Scientist: The target is transcription factor E2F2 from Araneoidea: MEIVSGKGVDKPRYDTSLGQLTKKFLKLLSDATDGIINLNAACTRLAVPKRRLYDITNVLEGIGLIQKKSRNNIQYMGRSIFML

The starting antibody Fv, numbered sequentially along each chain, is: VH: EVKLHQSGAELVNPGASVKISCKAPGYSITNSIIEWVKQRPGHGLEWIGEILPLFDFTNYNEKFKDKATFTADTSSNTAYMQLSSLTSDDSAVYYCAKDSKGYWGQGTTVTVSS VL: DIELTQSPSSMYASLGERVTITCKASQDIRKFLNWFQQKPGKSPKTLIYHATNLADGVPSRFSGSGSGQDYSLIISSLEFEDMGIYYCLQSLGSPPTFGGGTKLELK

In silico complex, binder last:
């Protein structure tokens, strides 16, 4: 749980807001027809800087849910229960 | 090796709900995708959806989005699937499966009477 | 949805026979294809993952091949314990989908 900043929520999100961005990103991945998403397109669709998505993709890659196919393309691995 | 243990068989009335548990002793489910699968004679296997407890992320097959609800309790290392508004079409064996090792639970038979 | 068509739907085969079961996808699935065996009264068991990789503990008489839309499971010499139903699963598209199954019975 994260405490909202006192300066009129200049950091209006706590841990749940990063978590919610991660859920939105996972939804984009899970809805992709062939499981591939472009990071630039994701940044545009989610209205966030690419830097925020790198934090998320590093975690997701670390737990095996995605595989980086190129600098800007991500393969969702979550439907393959045998990829690890 | 980790094995998944599911709750026992259910005999239920139409319109009721049932909650199936899937426990992964010995390993945390927090960072794991847990898949849910339905099997009926004559209808083969159907993917119901999945949960990733770490982010409370759920992904449902559109066919089941109004039927199934996934939850997880990481402190008890247990995933749950609730089936609502049960009809005879929901009579089936339901499986949970854990992501990277391909372990399947033993199955939970749900029988909807009438 | 990506459709998987298994062939045959059922078959009889003799001990020692080479058995081939096929799975055809409605589009390229880039080897995101698994094979499962389900013996009577049991839950499914993974045989092959990512089209060609033998899962741990699975006898070497099982193998997988294929790419693109066309995949095969091969049992080089059928054993009594291989009776059951075999399913393919594609995990590239959303939702993941299973083939209709192939029931394998011994003569």
């Amino acid at each position: 749980m994260e405490i909202v900043s006192g300066k009129g929520v200049d950091k209006p999100r706590y841990d749940t807001s990063l978590g919610q961005l991660t859920k939105k990103f996972l939804k984009l991945l899970s809805d992709a027809t062939d499981g591939i998403i472009n990071l630039n397109a994701a940044c545009t669709r989610l209205a966030v800087p690419k830097r925020r998505l790198y934090d998320i993709t590093n975690v997701l890659e670390g737990i095996g849910l995605i595989q980086k196919k190129s600098r800007n393309n991500i393969q969702y691995m979550g439907r393959s229960i045998f990829m690890l | 090796e980790v094995k998944l243990h599911q709750s026992g068989a259910e005999l239920v009335n139409p319109g009721a709900s049932v909650k199936i548990s899937c426990k992964a002793p010995g390993y945390s489910i927090t960072n794991s995708i847990i898949e849910w699968v339905k099997q009926r004679p004559g209808h083969g296997l159907e993917w119901i959806g999945e949960i990733l407890p770490l982010f409370d992320f759920t992904n449902y097959n559109e066919k089941f989005k109004d039927k199934a609800t996934f939850t997880a309790d990481t402190s008890s290392n247990t995933a749950y699937m609730q089936l609502s508004s049960l009809t005879s079409d929901d009579s089936a064996v339901y499986y949970c499966a854990k992501d990277s090792k391909g372990y399947w639970g033993q199955g939970t038979t749900v029988t909807v009477s009438s | 949805d990506i459709e998987l068509t298994q062939s045959p739907s059922s078959m009889y085969a003799s001990l020692g026979e080479r058995v081939t079961i096929t799975c055809k996808a409605s589009q390229d699935i880039r080897k995101f294809l698994n094979w499962f065996q389900q013996k009577p009264g049991k839950s499914p068991k993974t045989l092959i993952y990512h089209a060609t990789n033998l899962a741990d503990g699975v006898p070497s008489r099982f193998s997988g091949s294929g790419s693109g839309q066309d995949y095969s499971l091969i049992i080089s010499s059928l054993e009594f314990e291989d009776m059951g139903i075999y399913y393919c699963l594609q995990s590239l598209g959303s939702p993941p989908t299973f083939g209709g199954g192939t029931k394998l019975e011994l003569k």

Colleague: All structures and outcomes here are model predictions, so experiments might show something different.

Scientist: Do heavy E50F and light P96E together damage binding?

Colleague: They do; predicted binding suffers badly. Heavy Glu50 in CDR-H2 hydrogen-bonds to target Tyr76, and light Pro96 in CDR-L3 rests against target Arg79. Phenylalanine cannot make that bond, but the mutant has no reliable pose, and neither mutation can be blamed alone. The starting design remains the current lead.

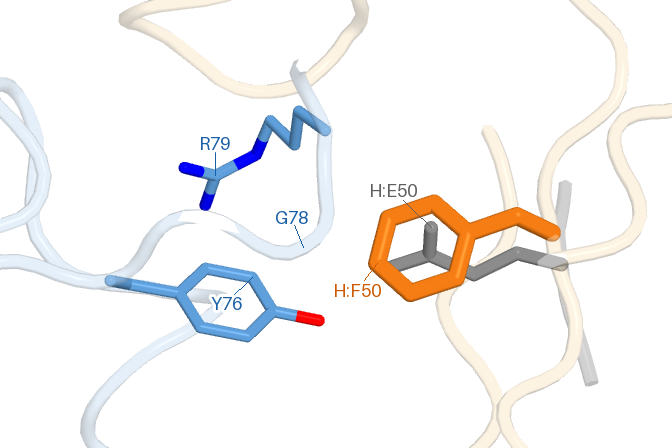
Heavy E50F overlaid on the earlier pose near target Tyr76, Gly78 and Arg79, with the old side chain gray, the new one orange and target residues blue. In every panel, a dashed line is a polar contact in that particular model; the discussion ignores those that don't recur across predictions.

Scientist: Is light P96L alone an upgrade?

Colleague: No, more of a predicted sidegrade. Leucine keeps proline's contact with target Arg79 and also reaches Phe82, but the extra packing brings no clear benefit. Proline stays.

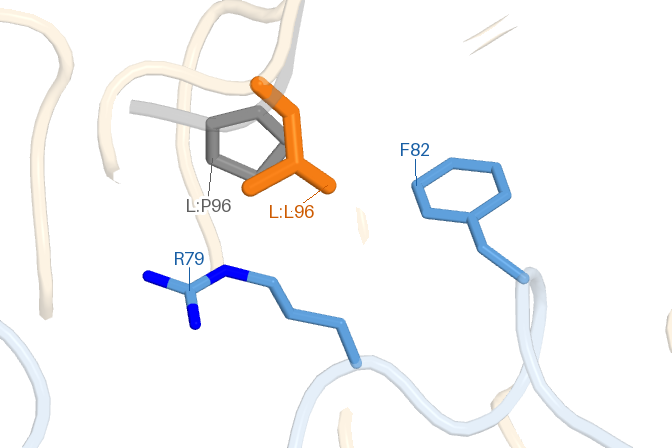
Light P96L beside target Arg79 and Phe82.

Scientist: What's the effect of light Y49L?

Colleague: Positive, as modelled. This framework tyrosine only grazes target Phe82, whereas leucine settles against target Leu84, as does light Asn53. Covering that hydrophobic end of the target may explain the gain. This becomes the current lead.

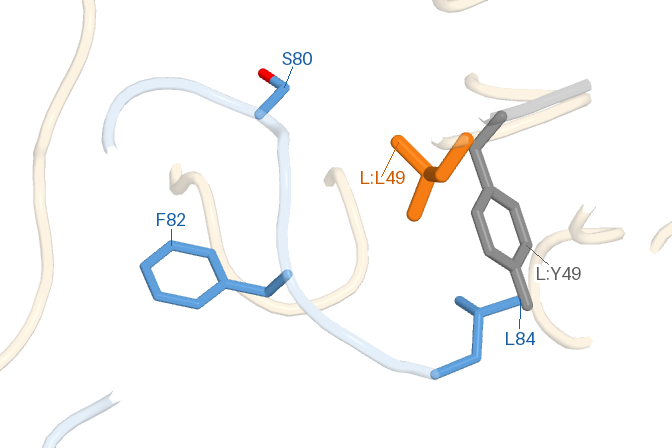
Light Y49L near target Ser80, Phe82 and Leu84.

Scientist: Are heavy F55Y and D99H together harmful or helpful?

Colleague: Helpful, the predictions suggest, and both carry forward. In CDR-H2, Tyr55 lies against the target's helical Gly19 and Thr22, as phenylalanine did. In CDR-H3, Asp99 hardly reaches target Phe82, but histidine packs against Ser80, Phe82 and Met83 and hydrogen-bonds to Met77, Ser80 and Met83. A ring that both packs and bonds plausibly suits this loop, though the pairing prevents giving it sole credit.

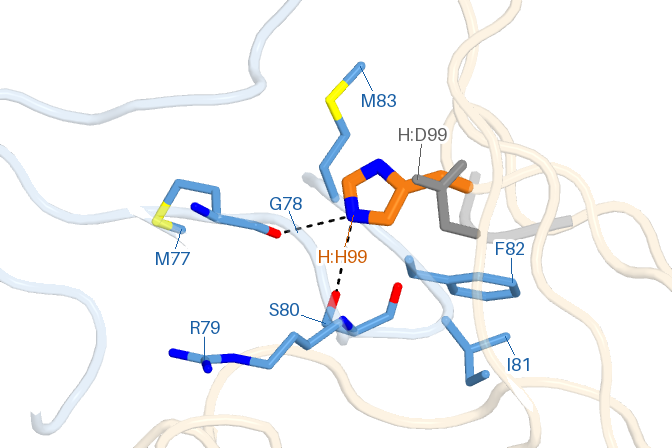
Heavy D99H beside the target stretch from Met77 to Met83.

Scientist: Assess whether light S91A damages binding.

Colleague: It doesn't; computed binding is stable. Alanine keeps this CDR-L3 position's contact with target Ser80 and adds Arg79, while heavy Trp47 and Glu50 lose contacts with Arg79. The serine hydroxyl seems dispensable, but the current lead is unchanged.

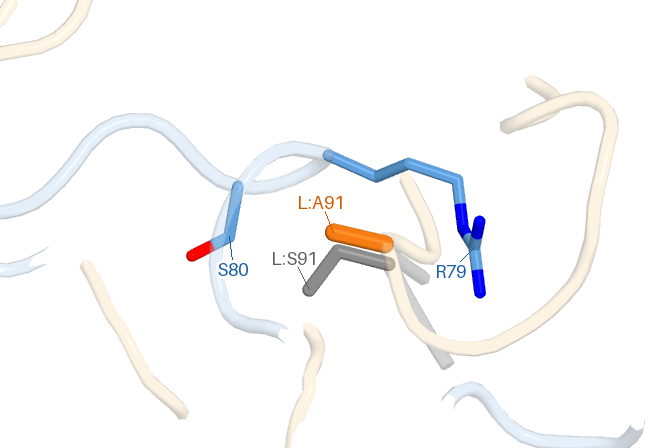
Light S91A beside target Arg79 and Ser80.

Scientist: Is light L92F an upgrade?

Colleague: No, a steep predicted downgrade. Leu92 in CDR-L3 touches target Asp34 and hydrogen-bonds through its backbone to Arg79. Phenylalanine keeps the former but loses the bond. Heavy Glu50 also loses its bond to target Arg79, and light Arg30 its bond to target Gln75. The ring may displace its neighbours, so leucine stays.

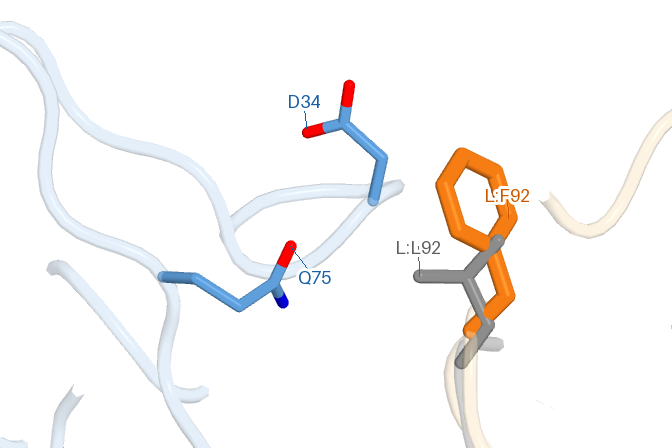
Light L92F near target Asp34 and Gln75.

Scientist: What's the effect of heavy E50Q?

Colleague: Neutral, by prediction. Glutamine preserves the hydrogen bond to target Tyr76 and trades glutamate's bond to the Arg79 backbone for one to Gly78. Hydrogen bonding therefore seems more important here than negative charge. The current lead keeps glutamate.

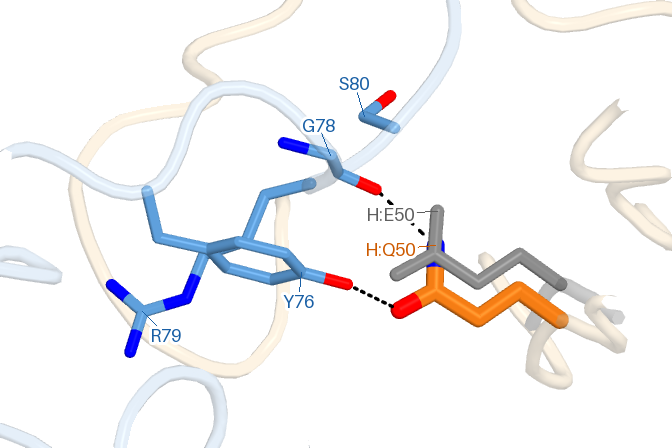
Heavy E50Q near target Tyr76, Gly78, Arg79 and Ser80.

Scientist: Is heavy G102W harmful or helpful?

Colleague: Very harmful, according to the model. Gly102 in CDR-H3 just brushes target Phe82, and tryptophan leaves no dependable pose to inspect. There may be too little room, or the loop may need glycine's flexibility. Glycine stays.

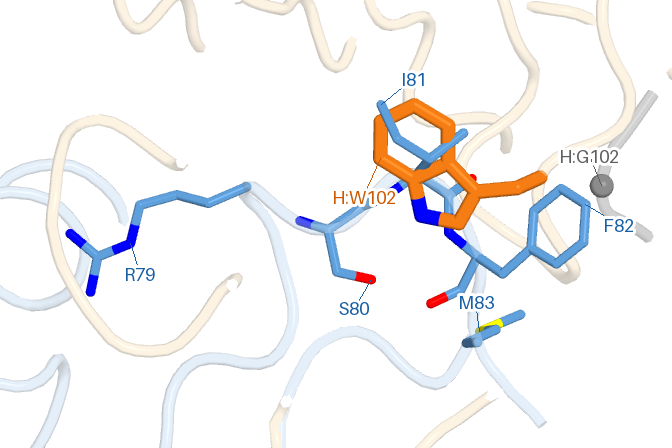
Heavy G102W overlaid on the earlier pose beside target Arg79 through Met83.

Scientist: Assess whether light L92A damages binding.

Colleague: It does; predicted binding suffers. Alanine keeps the backbone bond to target Arg79 but replaces leucine's packing on Asp34 with a backbone bond. Light Arg30 gains a salt bridge to target Asp34, while light Phe32 loses target Met77. The new polar contacts apparently don't compensate. Leucine stays, its size seemingly a better fit than either alanine or phenylalanine.

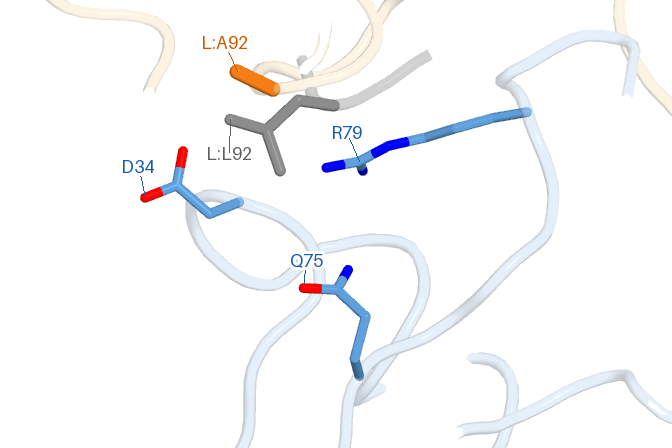
Light L92A near target Asp34, Gln75 and Arg79.

Scientist: Is heavy Y55N an upgrade?

Colleague: No, a large downgrade in the predictions. Tyrosine covers target Gly19 and Thr22, whereas the asparagine mutant cannot be placed with confidence. Glycine leaves a helix surface open, which a broad ring probably covers better than a short amide. Tyrosine stays.

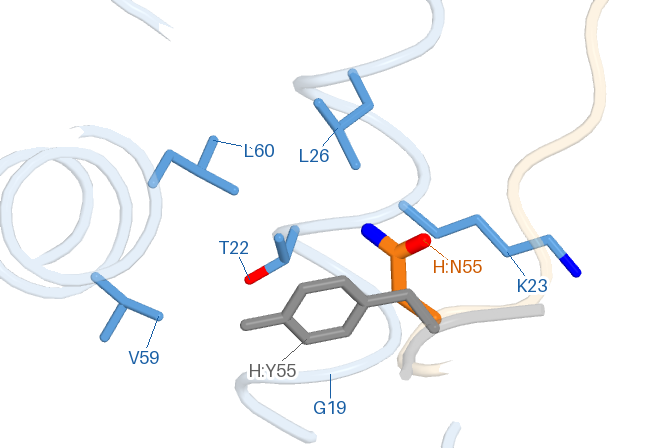
Heavy Y55N overlaid on the earlier pose near target Gly19, Thr22, Lys23, Leu26, Val59 and Leu60.

Scientist: What's the effect of light L49Y, restoring the original residue?

Colleague: Positive, as computed, making this the current lead. Both side chains now contact target Phe82 and Leu84, so the local contacts don't explain it. Elsewhere, heavy His99 gains target Gly78, light Leu89 gains target Ser80, and the light Ser91 backbone bonds to target Arg79. The preference at 49 may depend on the heavy-chain mutations adopted in between.

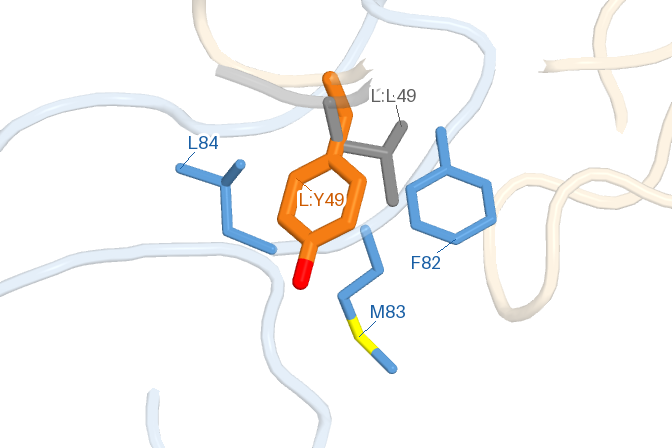
Light L49Y beside target Phe82, Met83 and Leu84.

Scientist: Are light S91N and S94L together harmful or helpful?

Colleague: Markedly harmful, the modelling suggests. In CDR-L3, Asn91 gives up serine's contact with target Ser80, touching Gly78 and bonding further to Arg79. Leu94 presses on that arginine, which serine only skimmed. Meanwhile, heavy Glu35, Trp47 and Glu50 each lose a contact with it. The added bulk may pull Arg79 from the heavy chain, though either mutation could be responsible. Neither is kept.

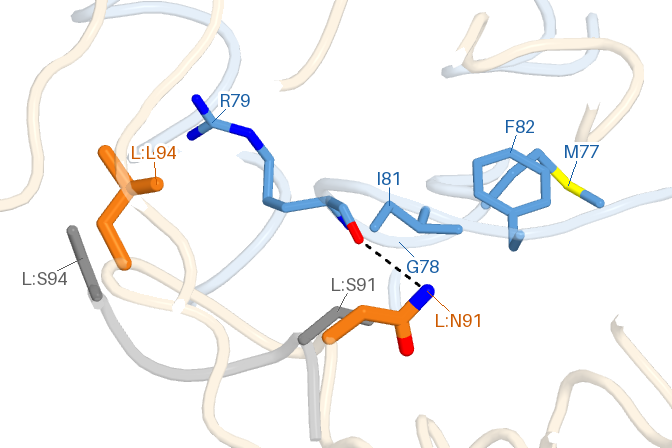
Light S91N and S94L, with the old binder overlaid on the new pose, near target Met77, Gly78, Arg79, Ile81 and Phe82.

Scientist: Assess whether heavy E50W damages binding.

Colleague: It does; modelled binding suffers severely. Tryptophan packs on target Leu65 and Gly78 and bonds to the Gly78 backbone, but forfeits glutamate's bonds to Tyr76 and Arg79. Heavy Asp56 also loses its salt bridge to target Lys23. Since glutamine is tolerated, the site probably needs a slim polar side chain that reaches Tyr76. Glutamate stays.

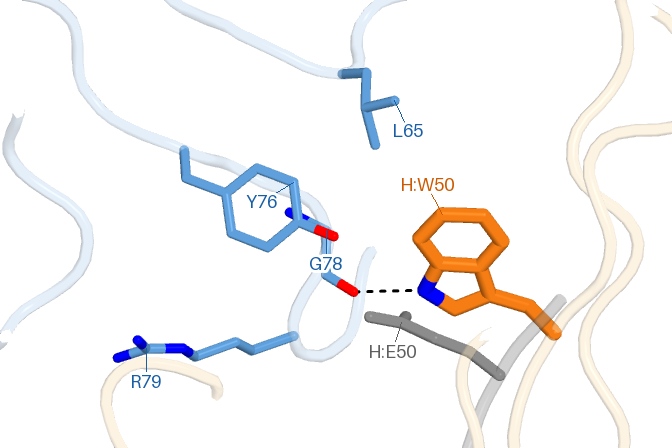
Heavy E50W near target Leu65, Tyr76, Gly78 and Arg79.

Scientist: Are light L89M and P96T together an upgrade?

Colleague: No, a major predicted downgrade, and both are dropped. Leu89 in CDR-L3 nestles against target Ser80 and Ile81, while methionine makes only glancing contact with Arg79 and Ile81. Thr96 trades proline's packing on target Arg79 for a bond to its backbone, and heavy Glu50 loses hold of that arginine. Lost packing is a plausible cause, but the mutations' effects can't be separated.

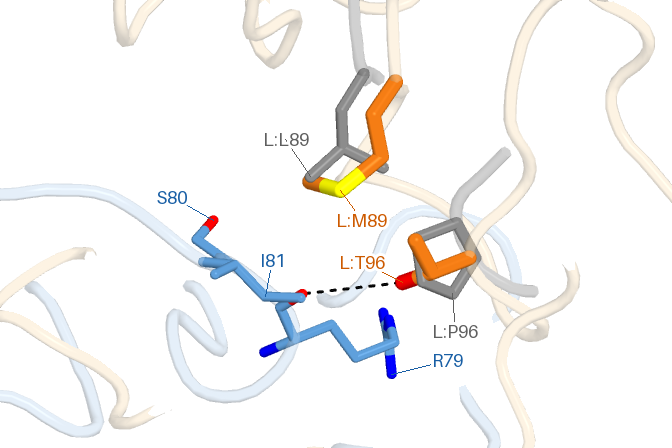
Light L89M and P96T near target Arg79, Ser80 and Ile81.

Scientist: What's the effect of light P96A?

Colleague: Positive, in the predictions, so it becomes the current lead. Alanine touches target Arg79 as proline did, and light Ser91 now packs there too. A smaller residue may let CDR-L3 close around the arginine, which would fit leucine's added bulk bringing no gain.

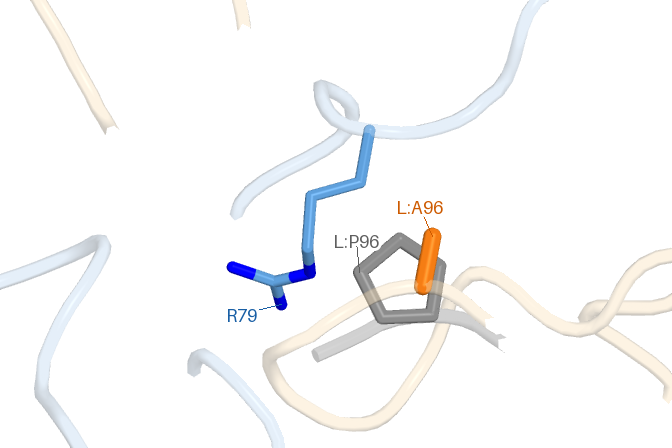
Light P96A beside target Arg79.

Scientist: Which design is best overall?

Colleague: That last mutant, carrying heavy F55Y, heavy D99H and light P96A. It is predicted to bind far better than the start, with a confidently modelled interface.

Its sequence is: VH: EVKLHQSGAELVNPGASVKISCKAPGYSITNSIIEWVKQRPGHGLEWIGEILPLYDFTNYNEKFKDKATFTADTSSNTAYMQLSSLTSDDSAVYYCAKHSKGYWGQGTTVTVSS VL: DIELTQSPSSMYASLGERVTITCKASQDIRKFLNWFQQKPGKSPKTLIYHATNLADGVPSRFSGSGSGQDYSLIISSLEFEDMGIYYCLQSLGSPATFGGGTKLELK

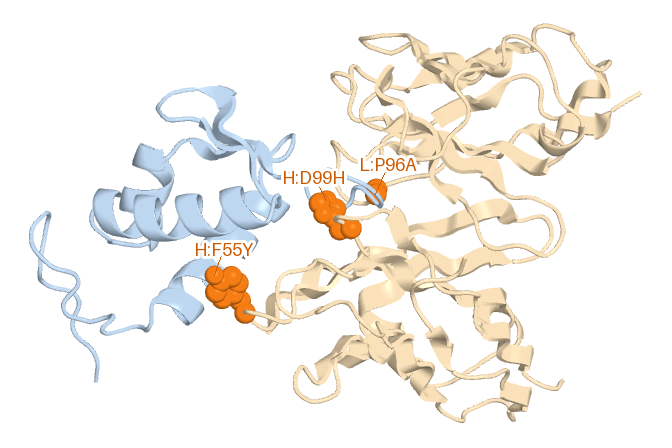
The whole final complex, with the target pale blue, the binder pale orange and side chains differing from the start as orange spheres.

Scientist: What does this target want from a binder?

Colleague: The predictions favor holding its Met77 to Leu84 loop with both chains, especially around Arg79. That means a polar Glu or Gln at heavy 50 reaching target Tyr76, small residues at light 91 and 96, and leucine at light 92 against target Asp34.

They also favor an aromatic ring at heavy 55 over target Gly19 and Thr22, with tyrosine there accompanied by heavy His99 bonding to the loop's backbone. Light 49 suits a side chain that covers target Phe82 and Leu84, preferably tyrosine in this setting.

They disfavor large rings at heavy 50, heavy 102 and light 92, shrinking heavy 55 or light 92, and enlarging light 91 and 94 together. New contacts alone are a poor guide, particularly when they cost existing ones around target Arg79.